A tryptophan sits in a loop of this target, just ahead of the Gly-Gly-Glu-Glu-Phe motif that marks its family. The protein is a GGDEF domain-containing protein from Aliarcobacter, and the sequence here may be just one domain of it. Every structure and binding outcome below is a computed prediction, and none comes from an assay.

Target sequence: MDYFKKVNDNFGHQIGDEVLIESAQVLSKNIRNVDILGRWGGEEFLVICPETKIEDAIKVASHINAAIKLHKFTTYPNTVTISLGVATFSKHIKNVDDIILNADKALYQAKEEGRDKVIAFYE

Starting binder: RRLRRVHGGVLTRRQALRIIEHYARNNAGKMPVLDDDGNVEFVPDPDAPPDAARRRFDEIPVLILDQ

Co-folded model of the target and the binder:
């Protein structure tokens, strides 16, 4: 959040938009065929991992974290990192809003712990 | 009536929520597709294993990420 604001502040919204477009392309290339990518907010993305245990979803999250960090952006000259929160449905929790809230809590914790990392919400 | 797989594209927030809600109802053996208007539909997955509709899954992880 703060780092992407710095991209826009220092390089302008056109370069910021290009960073988001390239990030989506890197994400799309580094998730599985069955995984689903969406734009969640202005600078947030969401990935759905159907029929996947949380341990394997953490591996997906770690893979895309590394892929973004290693990607050489076309116009932006600096390294980009992402933070990820992971949550899942279980047989006891089927409310969409609660899963989104839990993933968002995990994302917030990843940012509080220094960014550039994956946190999973267990419960 | 053209339907395309969601793979390789970037969905809107509304489309993603529709998919999450569908999986919360435990509709195994189907895959999300988009029609020409951008609406999400669920169709049988021709690449699914023969027993996919009978398989139970307890988890559908969701990742939210920020740069």

The 67-residue minibinder lays its first helix against that tryptophan, target W40, and runs its C-terminal strand between the target strands carrying F45 and G85. Each variant is made from the best design so far, called the reference, and compared with it. Mutations always refer to the binder.

We begin with H7->V/R56->Y/L65->E. H7 hydrogen-bonds to target N33, R56 has no steady partner, and L65 rests among target L27, F45, I82 and L84. The prediction: probably a worse binder. No reliable pose emerges, so the new contacts are unknown, but a carboxylate in that oily pocket is a plausible culprit.

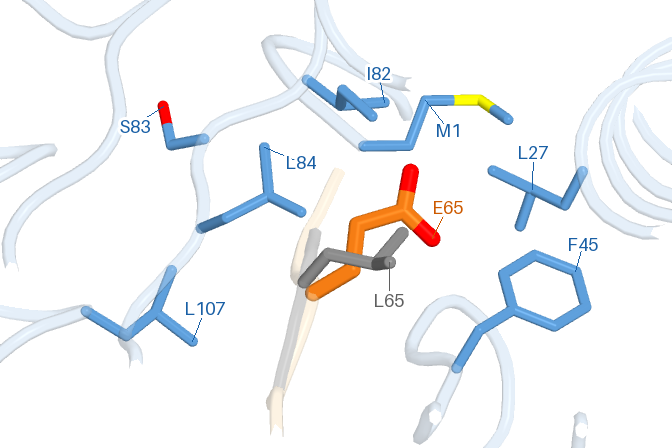
L65->E near target L27, F45, I82 and L84, with the old side chain in gray, the new one in orange and target residues in blue. Dashes in these pictures mark polar contacts in a single prediction; a bond that most other predictions lack is treated as absent in the text.

Next is G8->S/R13->I/L63->D. G8 grazes target S28, R13 holds target R39 and W40, and L63 lies against target V47, A61 and V86. This one is predicted to be far looser than the reference. Again the model settles on no convincing pose. Burying aspartate is costly because it must shed its water, which may explain much of the loss.

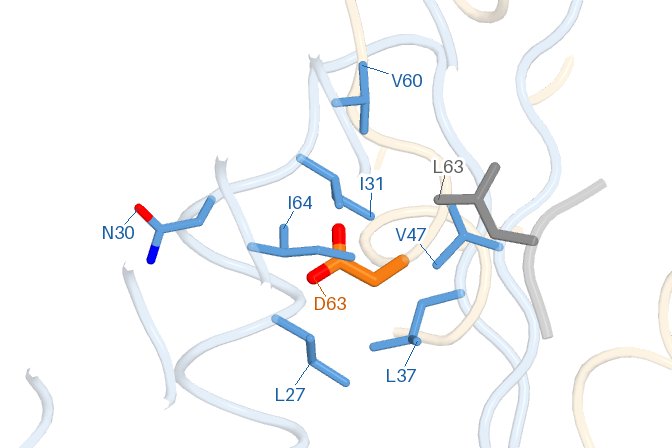
L63->D, laid onto the earlier design's pose, with target L27, V47 and V60.

In V10->T/L11->S/I64->Y, the two loop residues start out along target I36 to R39, while I64 touches target W40, L46, I100 and A103. The interface is expected to bind worse, and its pose is uncertain. A more polar loop or a bulkier strand could each be responsible.

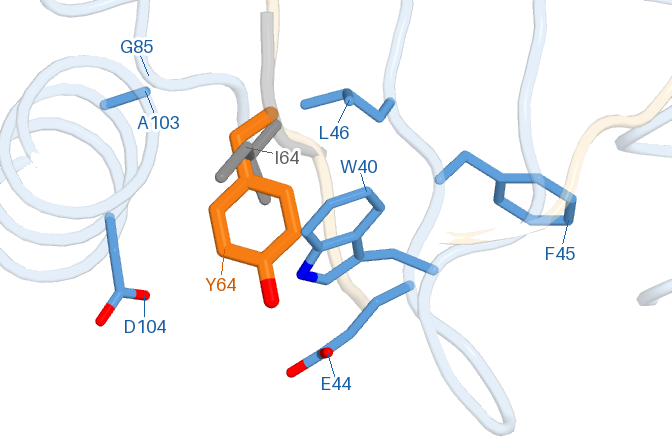
I64->Y with target W40, E44, L46 and A103.

G9->S/E59->D/L63->Y returns to the leucine beside target V47. G9 only brushes target L37, and E59 bonds to the backbone of target I54, near the like-charged E55. The computed verdict: probably a worse binder. S9 stays peripheral, D59 pairs with the backbone of target E51 and T52, and Y63 reaches further, to target C49, A57 and V60. Extra contacts need not mean a better fit, and the ring may be too large here.

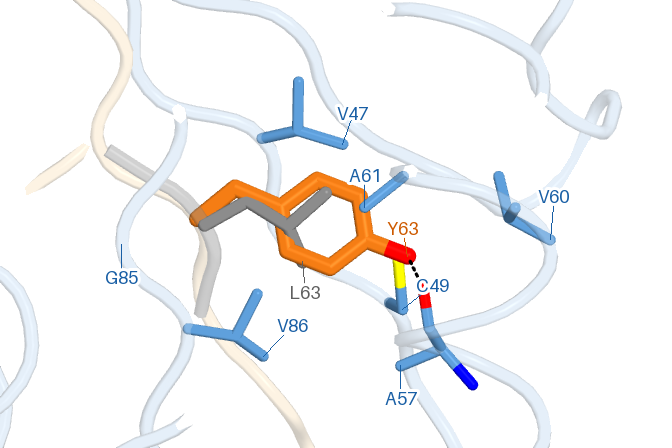
L63->Y with target V47, C49, A57 and V60.

E59->T/L65->R/D66->I changes that same glutamate, the leucine beside target F45, and an aspartate that forms a salt bridge with target K111. It is predicted to be indistinguishable from the reference, which stays. The pose shifts, however. I66 takes over the pocket of L65, R65 finds salt bridges with target E44 and D104, and T59 touches target E51. The strand seems to slip by one residue, keeping the pocket filled with hydrocarbon.

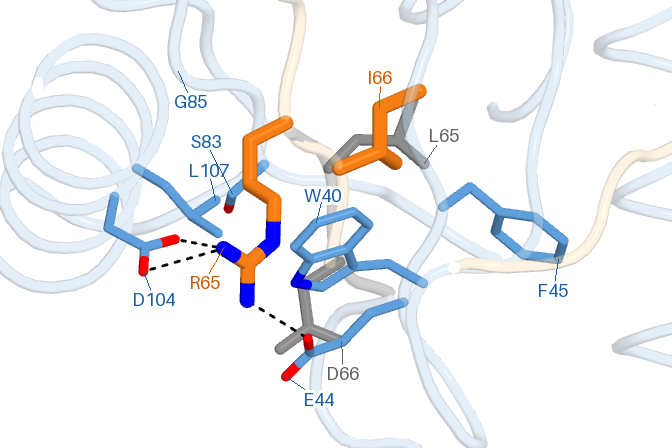
L65->R/D66->I with target W40, E44, F45 and D104.

Q67->F alters the terminal residue, which hydrogen-bonds to target M1 and S23. Here the interface is predicted to bind better, and the variant becomes the reference. F67 nestles among target F4, L20, S23, F45, V80 and I82. With no other mutation involved, the credit goes to phenylalanine, probably because burying a ring in this largely nonpolar pocket is worth more than the glutamine's hydrogen bonds.

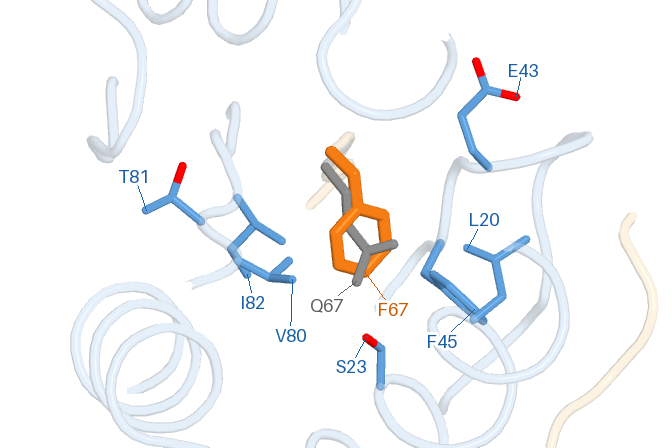
Q67->F with target L20, S23, F45, V80 and I82.

I64->L moves a branch on the side chain touching target W40, L46, I100 and A103. The prediction: probably a neutral change, and I64 stays. Leucine trades target L46 and I100 for D104 and L107 while keeping the backbone bond to G85, apparently an even exchange.

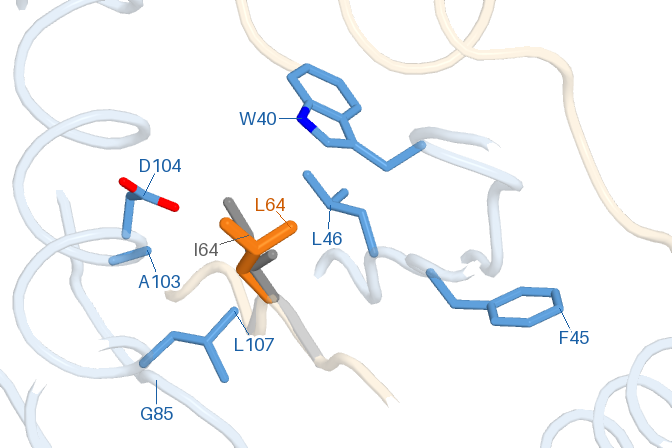
I64->L with target W40, L46, A103, D104 and L107.

R13->Y/I64->Y/L65->Y puts tyrosine in place of the arginine on target W40 and the strand residues beside target L46 and F45. Modelled binding is far looser than the reference. Y13 still touches target W40 but loses the hydrogen bonds to it and R39. Y64 gains one to target E44, and Y65 no longer reaches target I82. Adjacent rings may crowd the strand, though the loosened helix could matter too.

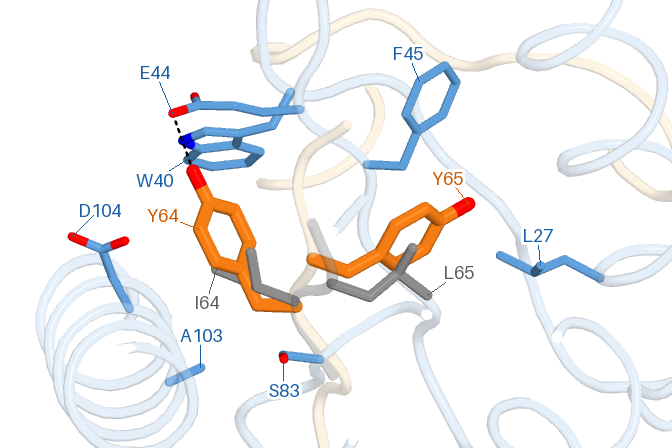
I64->Y/L65->Y with target L27, W40, E44 and F45.

L11->V shortens a loop residue that leans on target I36 and pairs with the backbone of L37 and R39. The interface is expected to bind no differently, so L11 remains. Valine preserves these contacts, suggesting that the extra length of leucine adds little.

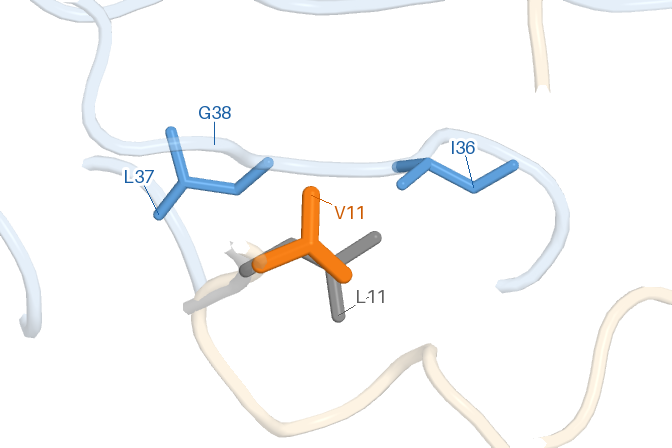
L11->V with target I36, L37 and G38.

E59->N removes the charge from a residue touching target K53, I54 and T88, close to E55. The computed verdict: probably neutral, leaving the reference unchanged. N59 pairs with the backbone of target E51 and T52 instead. This loop seems to have more than one acceptable arrangement.

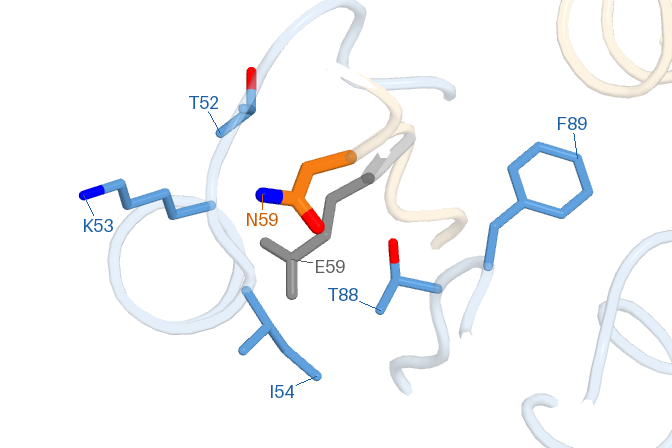
E59->N with target T52, K53, I54 and T88.

G9->V/A24->L/F57->Y enlarges residues that sit by target L37, F89 and E51, respectively. It is predicted to be far tighter and becomes the reference, carrying all three mutations forward. V9 still hardly meets the target, Y57 stays on target E51, and L24 adds target N95. Binder Y23 also gains target I36, and E59 pairs with target E51 and T52. Fuller packing by L24 may help, but these modest changes don't explain so large a gain, and no mutation is isolated.

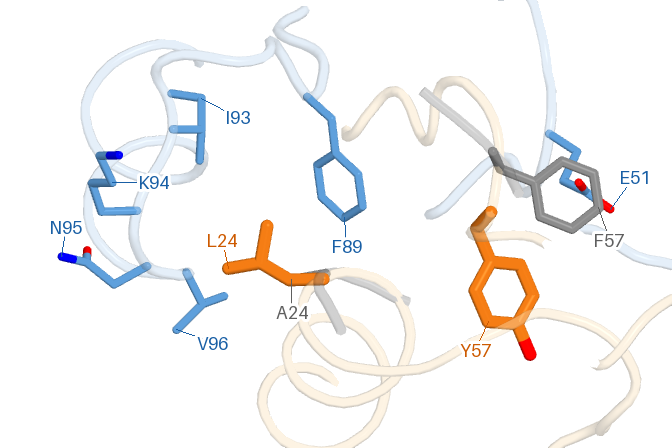
A24->L/F57->Y with target E51, F89, N95 and V96.

L11->E/Y57->F/L63->A changes the leucine on target I36, restores the earlier ring beside target E51, and trims the leucine on target V47. The interface is predicted to bind far worse. F57 keeps its contact, but E11 loses its backbone pairing and neighboring V10 lets go too. A63 retains only its backbone bond to target V47. A detached loop and an underfilled pocket probably both contribute.

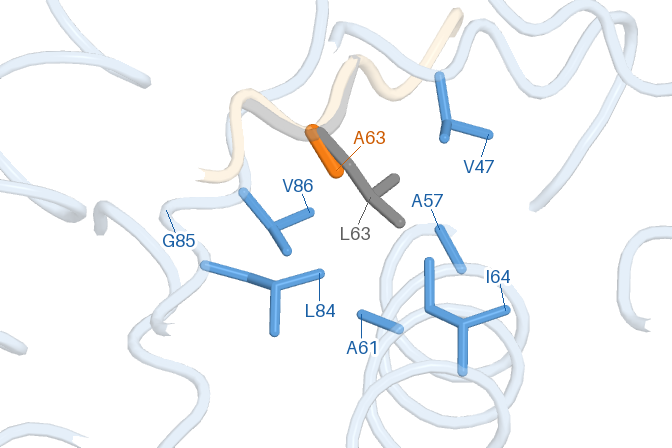
L63->A with target V47, A61 and V86.

V62->I/L65->D/D66->I concentrates on the strand, where V62 touches target L46 and I99, L65 fills the pocket by target F45, and D66 pairs with target K111. The prediction: probably a much worse binder. The new residues only skim the target, and their backbone bonds are gone. Arginine at 65 found acidic partners when the strand slipped, but aspartate would presumably be repelled by them, and it suits the oily pocket no better.

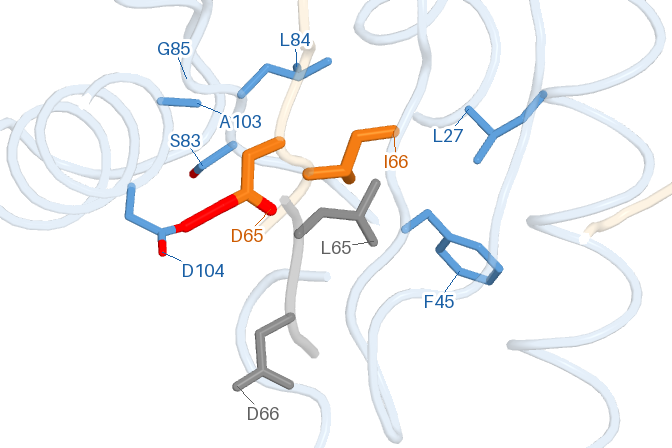
L65->D/D66->I, with the old binder laid onto the new pose, near target L27, F45, L84 and D104.

R55->M/D66->N/F67->A replaces the residues forming salt bridges with target E51 and K111, along with the terminal ring. This is expected to be far looser than the reference. M55 rests on target P50 and E51, N66 keeps a hydrogen bond to target K111, and A67 touches target M1 and E43. Emptying the phenylalanine pocket is a likely cost, on top of the lost charge pairs.

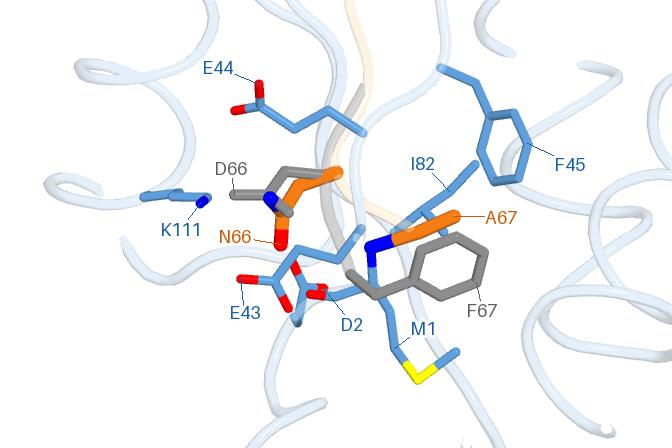
D66->N/F67->A with target M1, E43, F45 and K111.

R13->M/P61->R/F67->N changes the arginine on target W40, a proline against target C49, T52, A57 and T88, and the terminal ring again. The modelled interface binds far worse. M13 loses the hydrogen bond to target W40, R61 adds bonds to target T52 and T88, and N67 bonds to the backbone of target M1, D2 and E43. These polar contacts apparently cannot replace a buried ring, though losing proline's rigidity may also hurt.

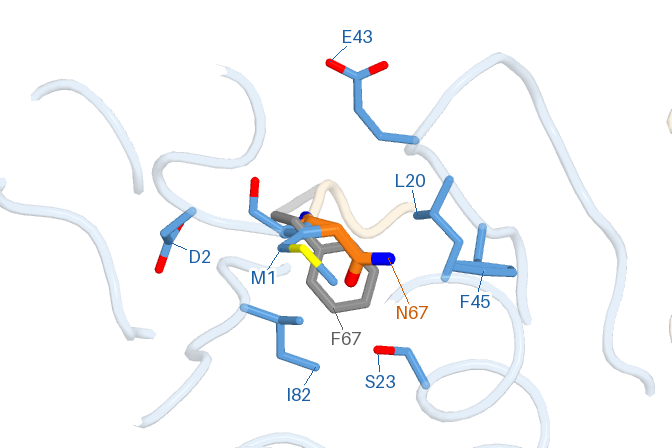
F67->N with target M1, D2, E43, F45 and I82.

E59->T/P61->A/L63->P alters residues whose backbones pair with target E51 and T52, C49, and V47, respectively. The computed verdict: probably a much worse binder. T59 keeps a bond to target T52, A61 loses target C49, and P63 touches target V47 without bonding to it. Proline has no backbone NH to donate, so it likely breaks the strand pairing.

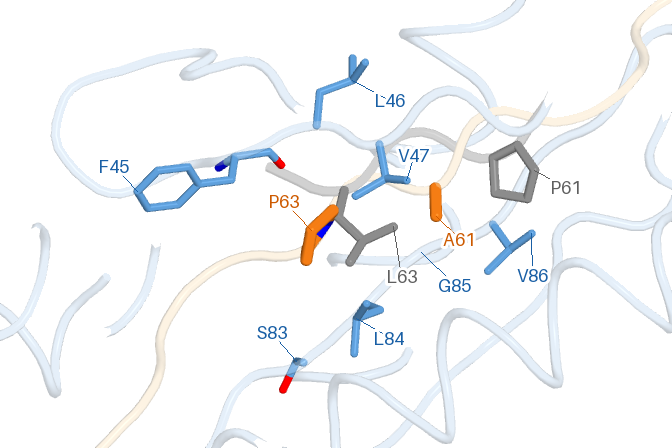
P61->A/L63->P, with the old binder laid onto the new pose, near target V47, G85 and V86.

I20->L/E59->D/L63->I is chemically conservative. I20 touches target L46, I48 and V96, E59 pairs with target E51 and T52, and L63 lies on target V47, A61 and V86. It is predicted to be tighter and becomes the reference with all three mutations. Binder L20 gives up target L46, D59 forms a salt bridge with target K53, and I63 adds target V60 and L84. The charge pair and a snugger, strand-favoring isoleucine are both plausible contributors.

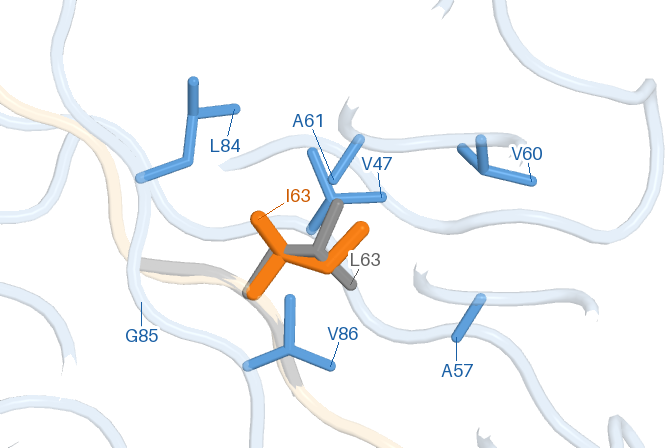
L63->I with target V47, V60, A61, L84 and V86.

H7->V, now on its own, replaces the histidine that hydrogen-bonds to target N33. The interface is expected to bind no differently, and H7 stays. Valine still touches target N33, so the hydrogen bond looks dispensable. That hints that the other mutations drove the first variant's predicted loss.

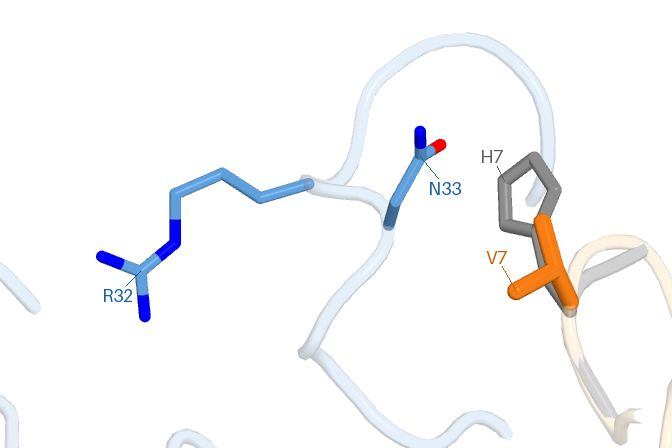
H7->V with target R32 and N33.

The best design overall carries G9->V/I20->L/A24->L/F57->Y/E59->D/L63->I/Q67->F. It is predicted to bind far better than the start, with a confidently modelled interface.

Final binder: RRLRRVHGVVLTRRQALRILEHYLRNNAGKMPVLDDDGNVEFVPDPDAPPDAARRRYDDIPVIILDF

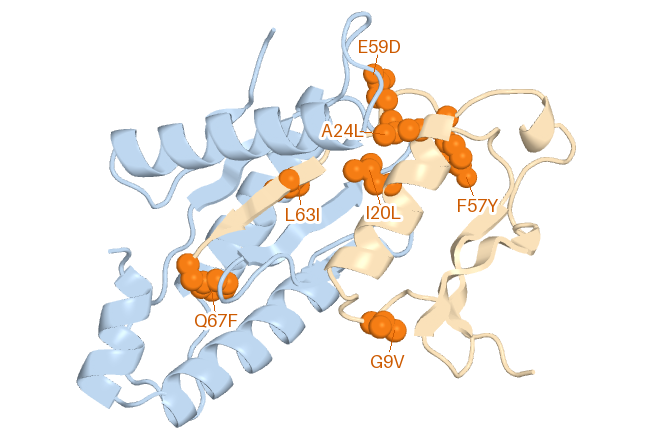
The final complex, with the target in pale blue, the binder in pale orange and side chains that differ from the start as orange spheres.

So what does this target want? The predictions favor a binder strand, positions 61 to 66, that keeps its backbone bonds to the target strands on both sides. Along it they favor proline at 61, valine at 62, and medium-sized aliphatic side chains at 63, 64 and 65: isoleucine beside target V47, isoleucine or leucine near target A103, and leucine among target L27, F45 and L84. The clearest single preference is phenylalanine at 67, in the pocket lined by target F4, L20, F45 and I82.

Around that core, the favored design keeps R13 on target W40, leucines at 20 and 24 against target V96, and charge pairs from R55, D59 and D66 to target E51, K53 and K111, though none of these is tested alone. Positions 7, 11 and 59 tolerate some substitution.

The predictions argue against acids at 63 or 65, tyrosine at 63 to 65, alanine or proline at 63, and small or polar replacements for F67. Those warnings all come from combined mutations, but together they suggest keeping the pockets filled with well-fitting nonpolar side chains and leaving charge for the rim.